# Tuning a minibinder against a TfoX N-terminal domain protein

The target is a TfoX N-terminal domain-containing protein from Actinomycetes, possibly just one domain of it. The site spans strands and loops rich in methionine, with aromatic residues and arginines among them. All structures and binding outcomes here were predicted computationally, and none was measured.

Target sequence: MYWGPARRVPAARAGRDPDSPAEEPEMTAAREALADRVRAALPADRPVREVSMFGGLSFMVAGSMVVAAGRDGDLLVRTDPARHAELLDVVGAEPAVMGADRPMGPGWVRVGRDGLADDAQLAFWVQVGLDHLDHGRSRPAG

Starting binder, 69 residues: PLPEEFEEFLFVLEEMFDDNPYSGEIYIKLGEEAFREFAEENGLDEDDSEEYQEAKRRLRRWLRRFLAR

A model of the two together, with the target as the first chain:
Amino acid sequence: MYWGPARRVPAARAGRDPDSPAEEPEMTAAREALADRVRAALPADRPVREVSMFGGLSFMVAGSMVVAAGRDGDLLVRTDPARHAELLDVVGAEPAVMGADRPMGPGWVRVGRDGLADDAQLAFWVQVGLDHLDHGRSRPAG
Amino acid sequence: PLPEEFEEFLFVLEEMFDDNPYSGEIYIKLGEEAFREFAEENGLDEDDSEEYQEAKRRLRRWLRRFLAR
């Protein structure tokens, strides 16, 4: 399962156009650059685990996912479902999907690069994920 | 014992599935696909280890809860 494209999508199998020759290097660089920014935006005094899953790099705090840095430099954000409509009004925000177009539901928002252009925008989304952690489902103690 | 990353994977997978409107068979397919990718990304499937096989058995047992939805 992936919240991004699965298996490098057969529709593009007609061959990579020379106009898109940098997909592999740019996607790797974009994910790593976003991950660095997320590390800087997360509170320094909270332990964070980074786990590769669902085609991206997930940032786990207290056993729950807060955000994930995607291959394309987009961000997956775990959100309170009650805020879904409000959050979708923010620039760059879209409903999250798995694979081609399977909805992930109102607790998930995908944010494209246009919504992450500056550090204040990124910090906003990281805080949205942290807010869900504090209000949402968490692992039981012990 | 399975690695902590696998337990974290299951927790996130459950949260993704809780809002998903699809049939239980779709959940099984998606869960198995996600696990194969997770295992490859985290080196769990190297040499078809006992750890990989145990995780796979745990996943399959866990996924059956979604067939009742």

Initially, the binder's first helix lay against target R49, V51, M53, F54, M60 and M65, with the following loop and second helix also touching. Each trial was made on the best design so far and compared with it. Residues are the binder's unless assigned to the target.

## Trial 1: E8W and V12A

The complex with E8W and V12A was predicted to be tighter, and both changes were kept. In helix 1, W8 gave up glutamate's salt bridge to target R49 but still lay against target R49 and M60. The smaller A12 reached target V51, retained M60 and left M53, F54 and M65 as the binder shifted. A broad ring may suit that arginine and methionine surface, though neither change was tested alone.

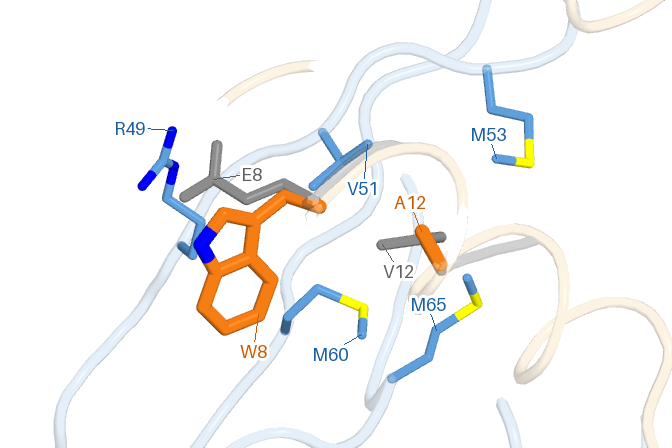
E8W and V12A near target R49, V51, M53 and M60, with the old binder overlaid on the new pose (old side chains gray, new orange, target blue). Here and below, any dashes link polar atoms that lie close in one sampled model; a bond that most other predictions lack is treated as absent in the text.

## Trial 2: A12T and K29E

The predicted outcome of A12T and K29E was an improvement, and both were carried forward. T12 added target M53 to alanine's contacts. In helix 2, E29 formed a salt bridge with target R102, where lysine had lacked a steady partner. Better filling, charge pairing or both could be responsible.

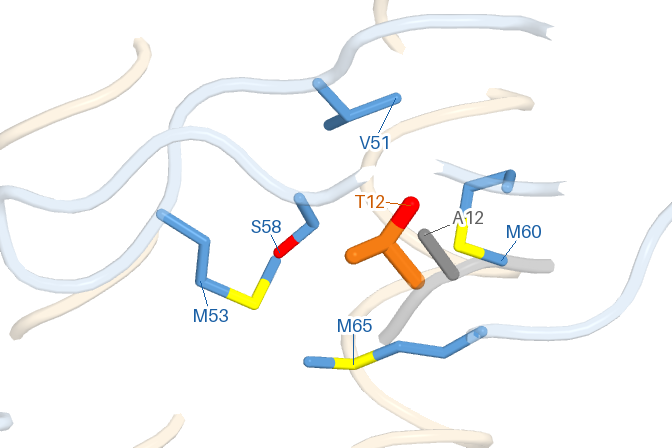
A12T among target V51, M53 and M60.

## Trial 3: M16W and N20G

All told, the M16W and N20G variant was expected to bind about as well, and was not kept. W16 retained methionine's contacts, added target W3, L76 and M104, and hydrogen-bonded to target S58. In the loop, G20 lost asparagine's hydrogen bond to the target M104 backbone. A gain may have offset a loss.

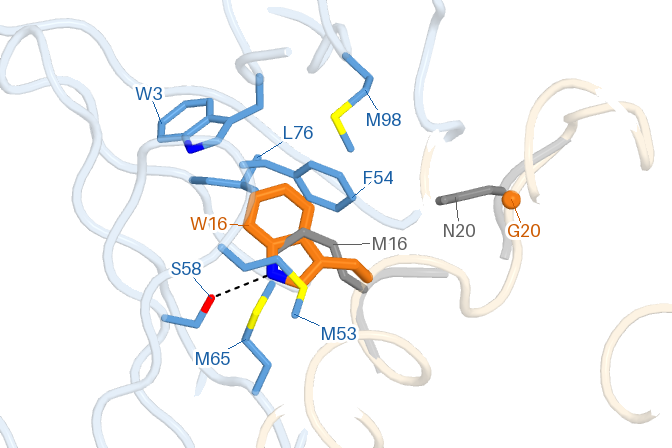
M16W and N20G with target W3, F54, S58 and L76.

## Trial 4: F11Y and Y22L

With F11Y and Y22L, the modelled complex was looser. Position 11 only grazed target M60 either way. L22 still touched target R102, but tyrosine's hydrogen bonds to the backbone of target R102 and P103 disappeared, and the binder shifted. The loop change is the likelier cause.

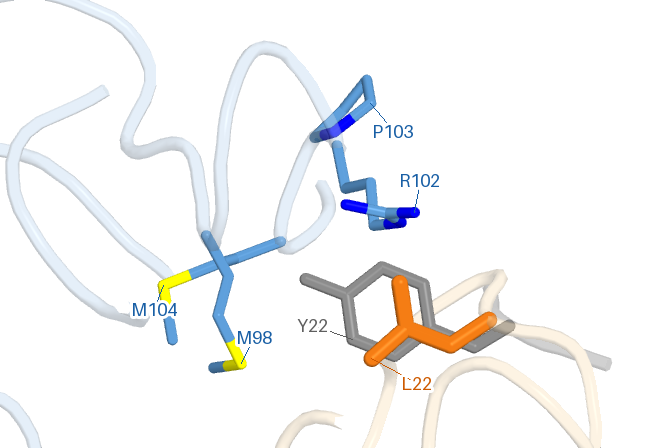
Y22L beside target R102 and P103.

## Trial 5: W8L and N20A

W8L with N20A brought a loss in predicted binding. L8 kept most of tryptophan's partners but no longer reached target G63, while A20 lost the hydrogen bond to target M104. Either could have contributed.

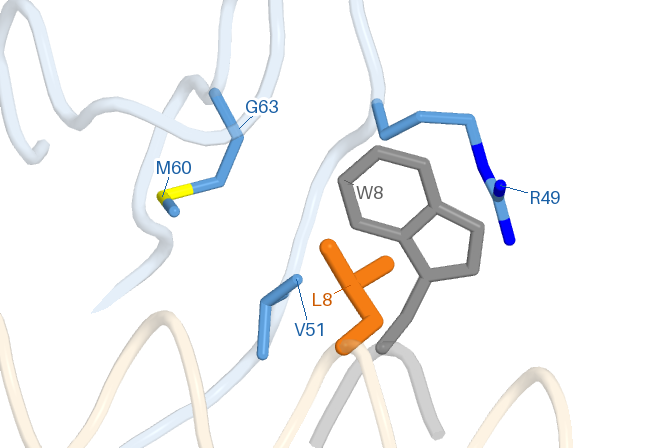
W8L against target R49, V51, M60 and G63.

## Trial 6: F9M and E40D

The F9M and E40D variant was computed to bind about the same, and was set aside. M9 rested on target M53 as phenylalanine had, suggesting that either hydrophobic side chain serves. Position 40 made no lasting contact before or after.

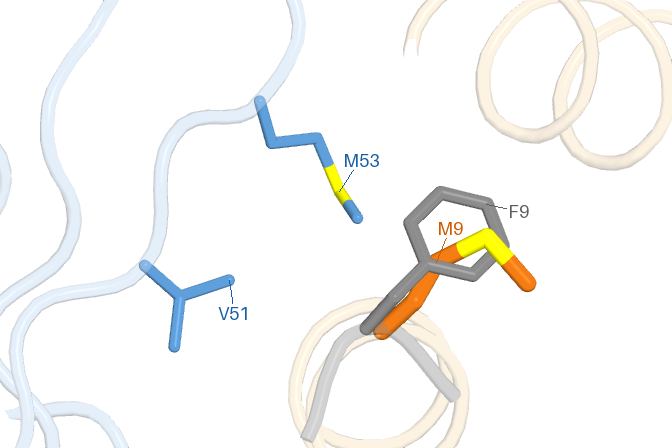
F9M near target V51 and M53.

## Trial 7: L13F and D19E

The complex bearing L13F and D19E was predicted to be far looser. F13 held target M53 but lost target F54, and the longer E19 lost aspartate's salt bridge to target R78. Both changes preserved chemical class, so shape or reach probably mattered.

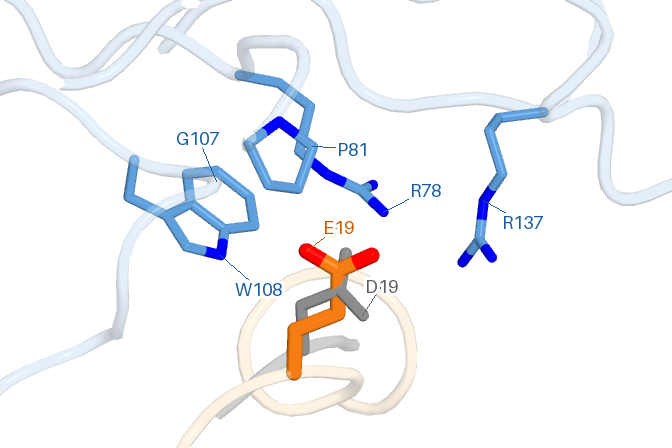
D19E near target R78, P81 and W108.

## Trial 8: L13A and Y22R

The computed outcome of L13A and Y22R was a large loss. The binder could not be placed reliably, so its new contacts are unknown. Alanine would remove much of leucine's packing against target M53 and F54, and arginine would bring a like charge near target R102.

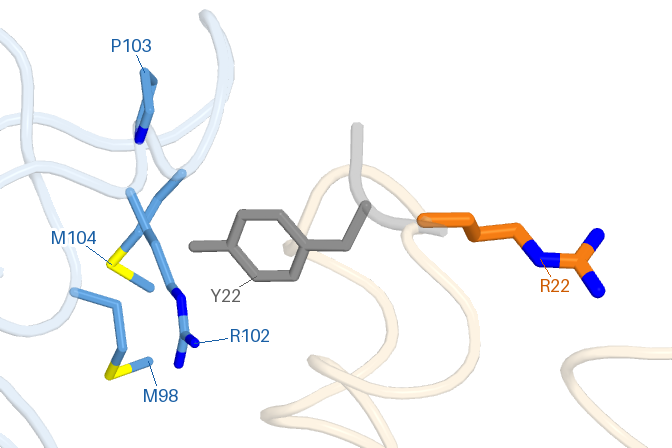
Y22R overlaid on the earlier pose, near target R102 and P103.

## Trial 9: M16W and I26E

The M16W and I26E variant was expected to bind far more weakly. E26 made a salt bridge with target R102, where isoleucine had packed, but the binder shifted. Position 16 left target M53 and M65, and T12 left target V51 and M60. Since M16W was tolerated alongside N20G, suspicion falls on I26E or the combination.

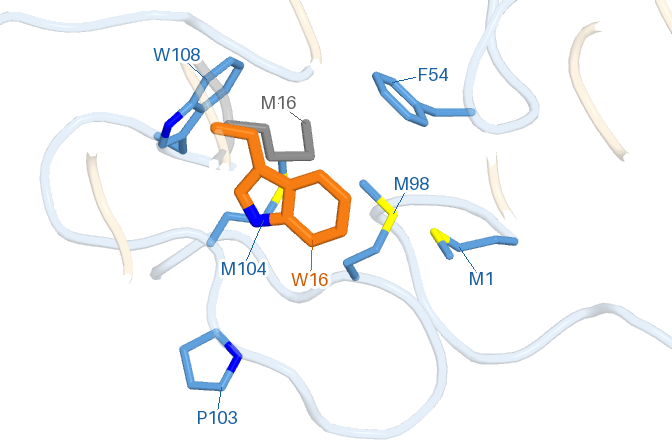
M16W near target F54, M98 and W108, with the old binder overlaid on the new pose.

## Trial 10: L30I

L30I alone made the modelled complex far looser. This helix 2 leucine had touched target F54 and M98, and isoleucine exchanged F54 for target R102. The binder shifted, costing T12 and L13 contacts too. Branching closer to the backbone apparently fitted poorly, despite the unchanged size.

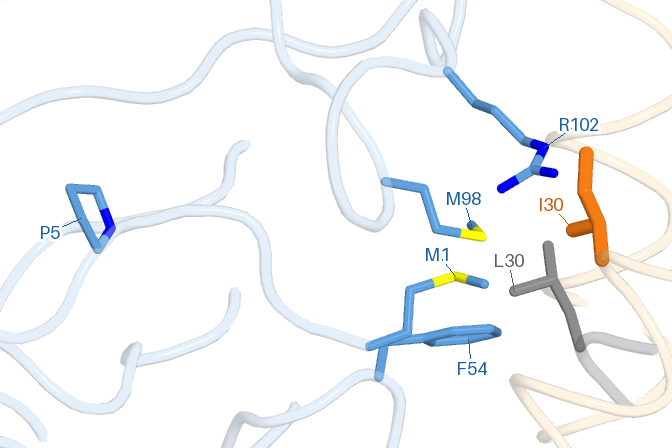
L30I among target F54, M98 and R102.

## Trial 11: M16R

M16R caused a large loss in predicted binding, leaving no trustworthy pose. Methionine had nestled among target M53, F54, M65 and M98, a greasy cluster that probably cannot accommodate a charge.

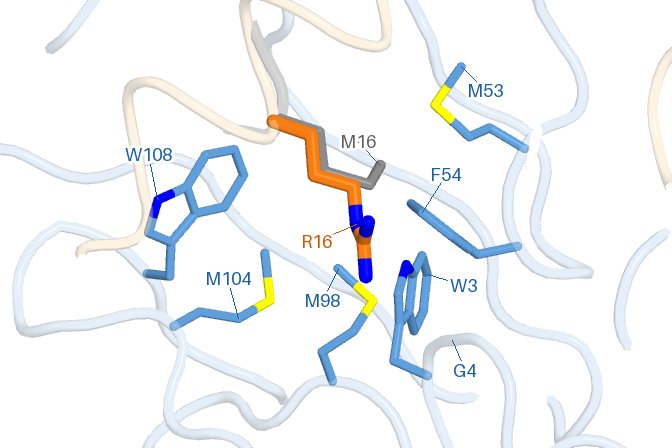
M16R overlaid on the earlier pose, among target M53, F54 and M98.

## Trial 12: E15K and L30N

The E15K and L30N variant was computed to bind far more weakly, and it docked differently. E15 had touched target M60, S64 and M65, hydrogen-bonding to the M65 backbone, whereas K15 met target M98. The polar N30 lost steady contact altogether. Lysine cannot accept a hydrogen bond as glutamate does, so both changes plausibly hurt.

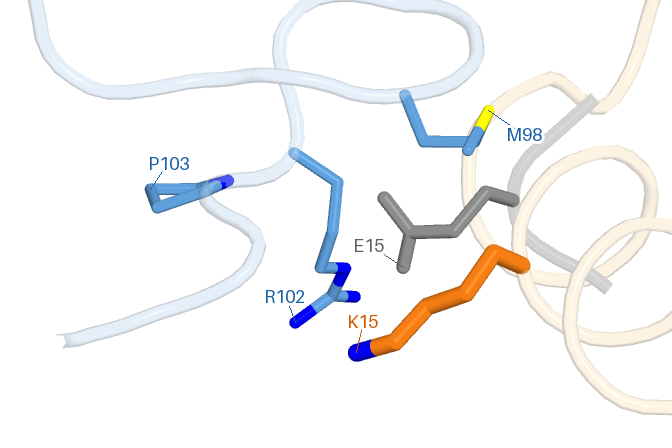
E15K near target M98, R102 and P103, with the old binder overlaid on the new pose.

## Trial 13: E4D and F17D

With E4D and F17D, the predicted complex was far looser and its arrangement uncertain. Shortening E4 may have broken its salt bridge to target R49. F17 had no steady target contact, so any harm from aspartate there might involve the binder's own fold.

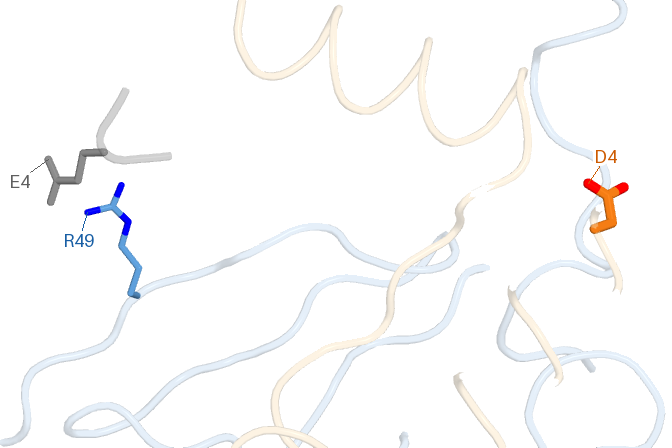
E4D overlaid on the earlier pose, beside target R49.

## Trial 14: N20S

The outcome of N20S was a predicted loss. Serine lacked the hydrogen bond to the target M104 backbone, and neighbouring D18 lost its backbone bond to target W108. Glycine and alanine had also missed the M104 bond, suggesting that asparagine's reach helps seat the loop.

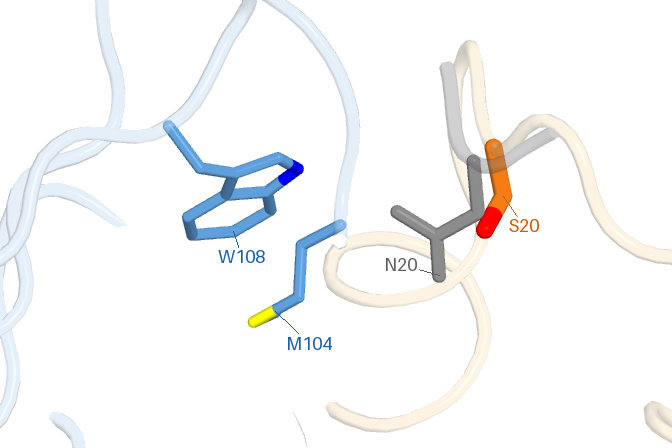
N20S near target M104 and W108.

## Trial 15: E15D and L30R

The E15D and L30R variant was expected to bind far more weakly, and no dependable placement emerged. Aspartate may fall short of the target M65 backbone, while arginine would put charge against target F54 and M98.

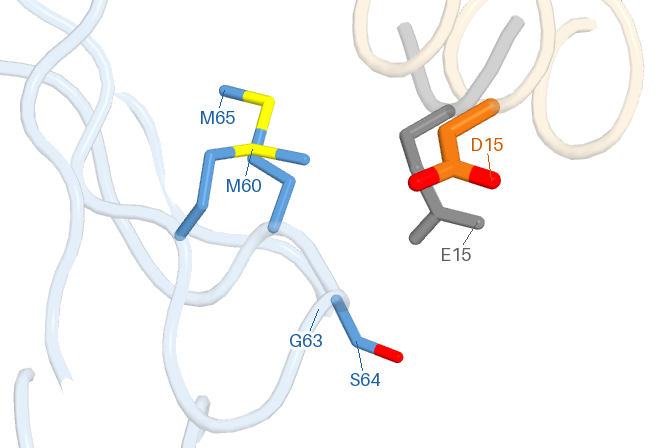
E15D overlaid on the earlier pose, near target S64 and M65.

## Trial 16: T12M and I26P

The complex with T12M and I26P was modelled as far looser, with its geometry unresolved. Methionine might crowd the space threonine occupied between target V51, M53 and M60. Proline could disturb helix 2 where isoleucine had met target R102.

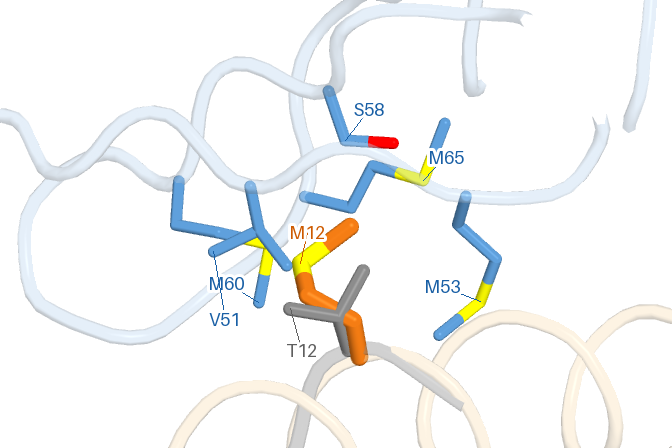
T12M overlaid on the earlier pose, among target V51, M53 and M60.

## Trial 17: F11I

F11I improved predicted binding and was kept. Phenylalanine had brushed target M60, and isoleucine lightly touched target M60 and G63. Such marginal contacts do not explain the gain.

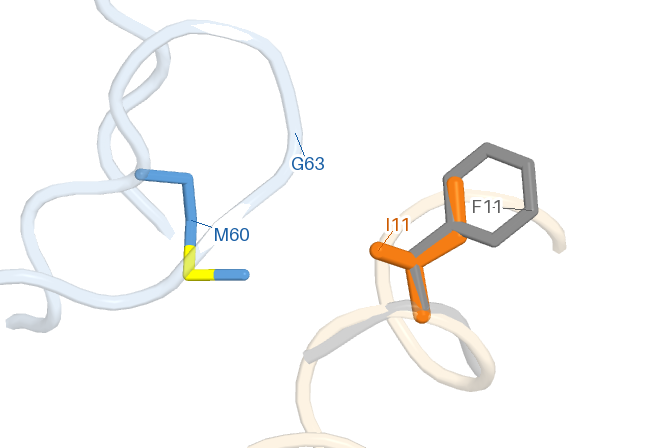
F11I beside target M60 and G63.

## Trial 18: E15Q

All told, the E15Q variant was predicted to bind about the same, so glutamate stayed. Q15 lost packing against target M60 and M65 but kept the M65 backbone hydrogen bond and added one to target G63. Hydrogen bonding at this length seems to matter more than negative charge.

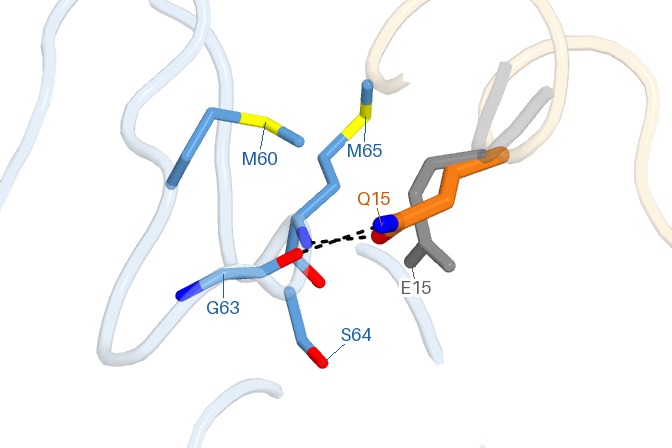
E15Q near target G63, S64 and M65.

## The final design

The best design came from trial 17 and carried E8W, F11I, V12T and K29E relative to the start. It was predicted to bind far better than the starting binder, with a confidently modelled interface.

Final sequence: PLPEEFEWFLITLEEMFDDNPYSGEIYIELGEEAFREFAEENGLDEDDSEEYQEAKRRLRRWLRRFLAR

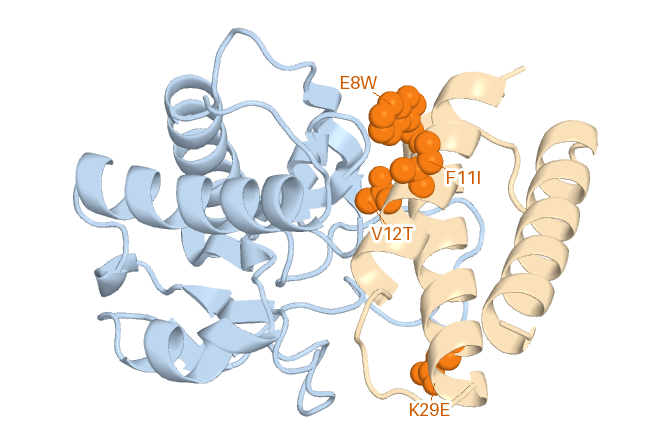
The final complex, with the target pale blue, the binder pale orange and side chains that differ from the start as orange spheres.

## What this target wants from a binder

The predictions favor a closely fitted hydrophobic centre: L13, M16 and L30 over the patch formed by target M53, F54 and M98, with a broad W8 and a small T12 over target V51 and M60. Position 9 accepted phenylalanine or methionine, and position 11 did better with isoleucine.

Around that centre, they favor polar side chains that reach the target's backbone: glutamate or glutamine at 15, asparagine at 20 and tyrosine at 22. The best design also paired acids with target arginines, E4 with R49, D18 and D19 with R78, and E29 with R102, although none of these was tested alone.

The clearest things to avoid are arginine at 16, isoleucine at 30 and serine at 20. Paired changes also argue, less directly, against polar residues at 30, resizing L13, shortening E15 or reversing its charge, and replacing Y22 or I26. A new salt bridge is not expected to make up for dislodging the hydrophobic centre.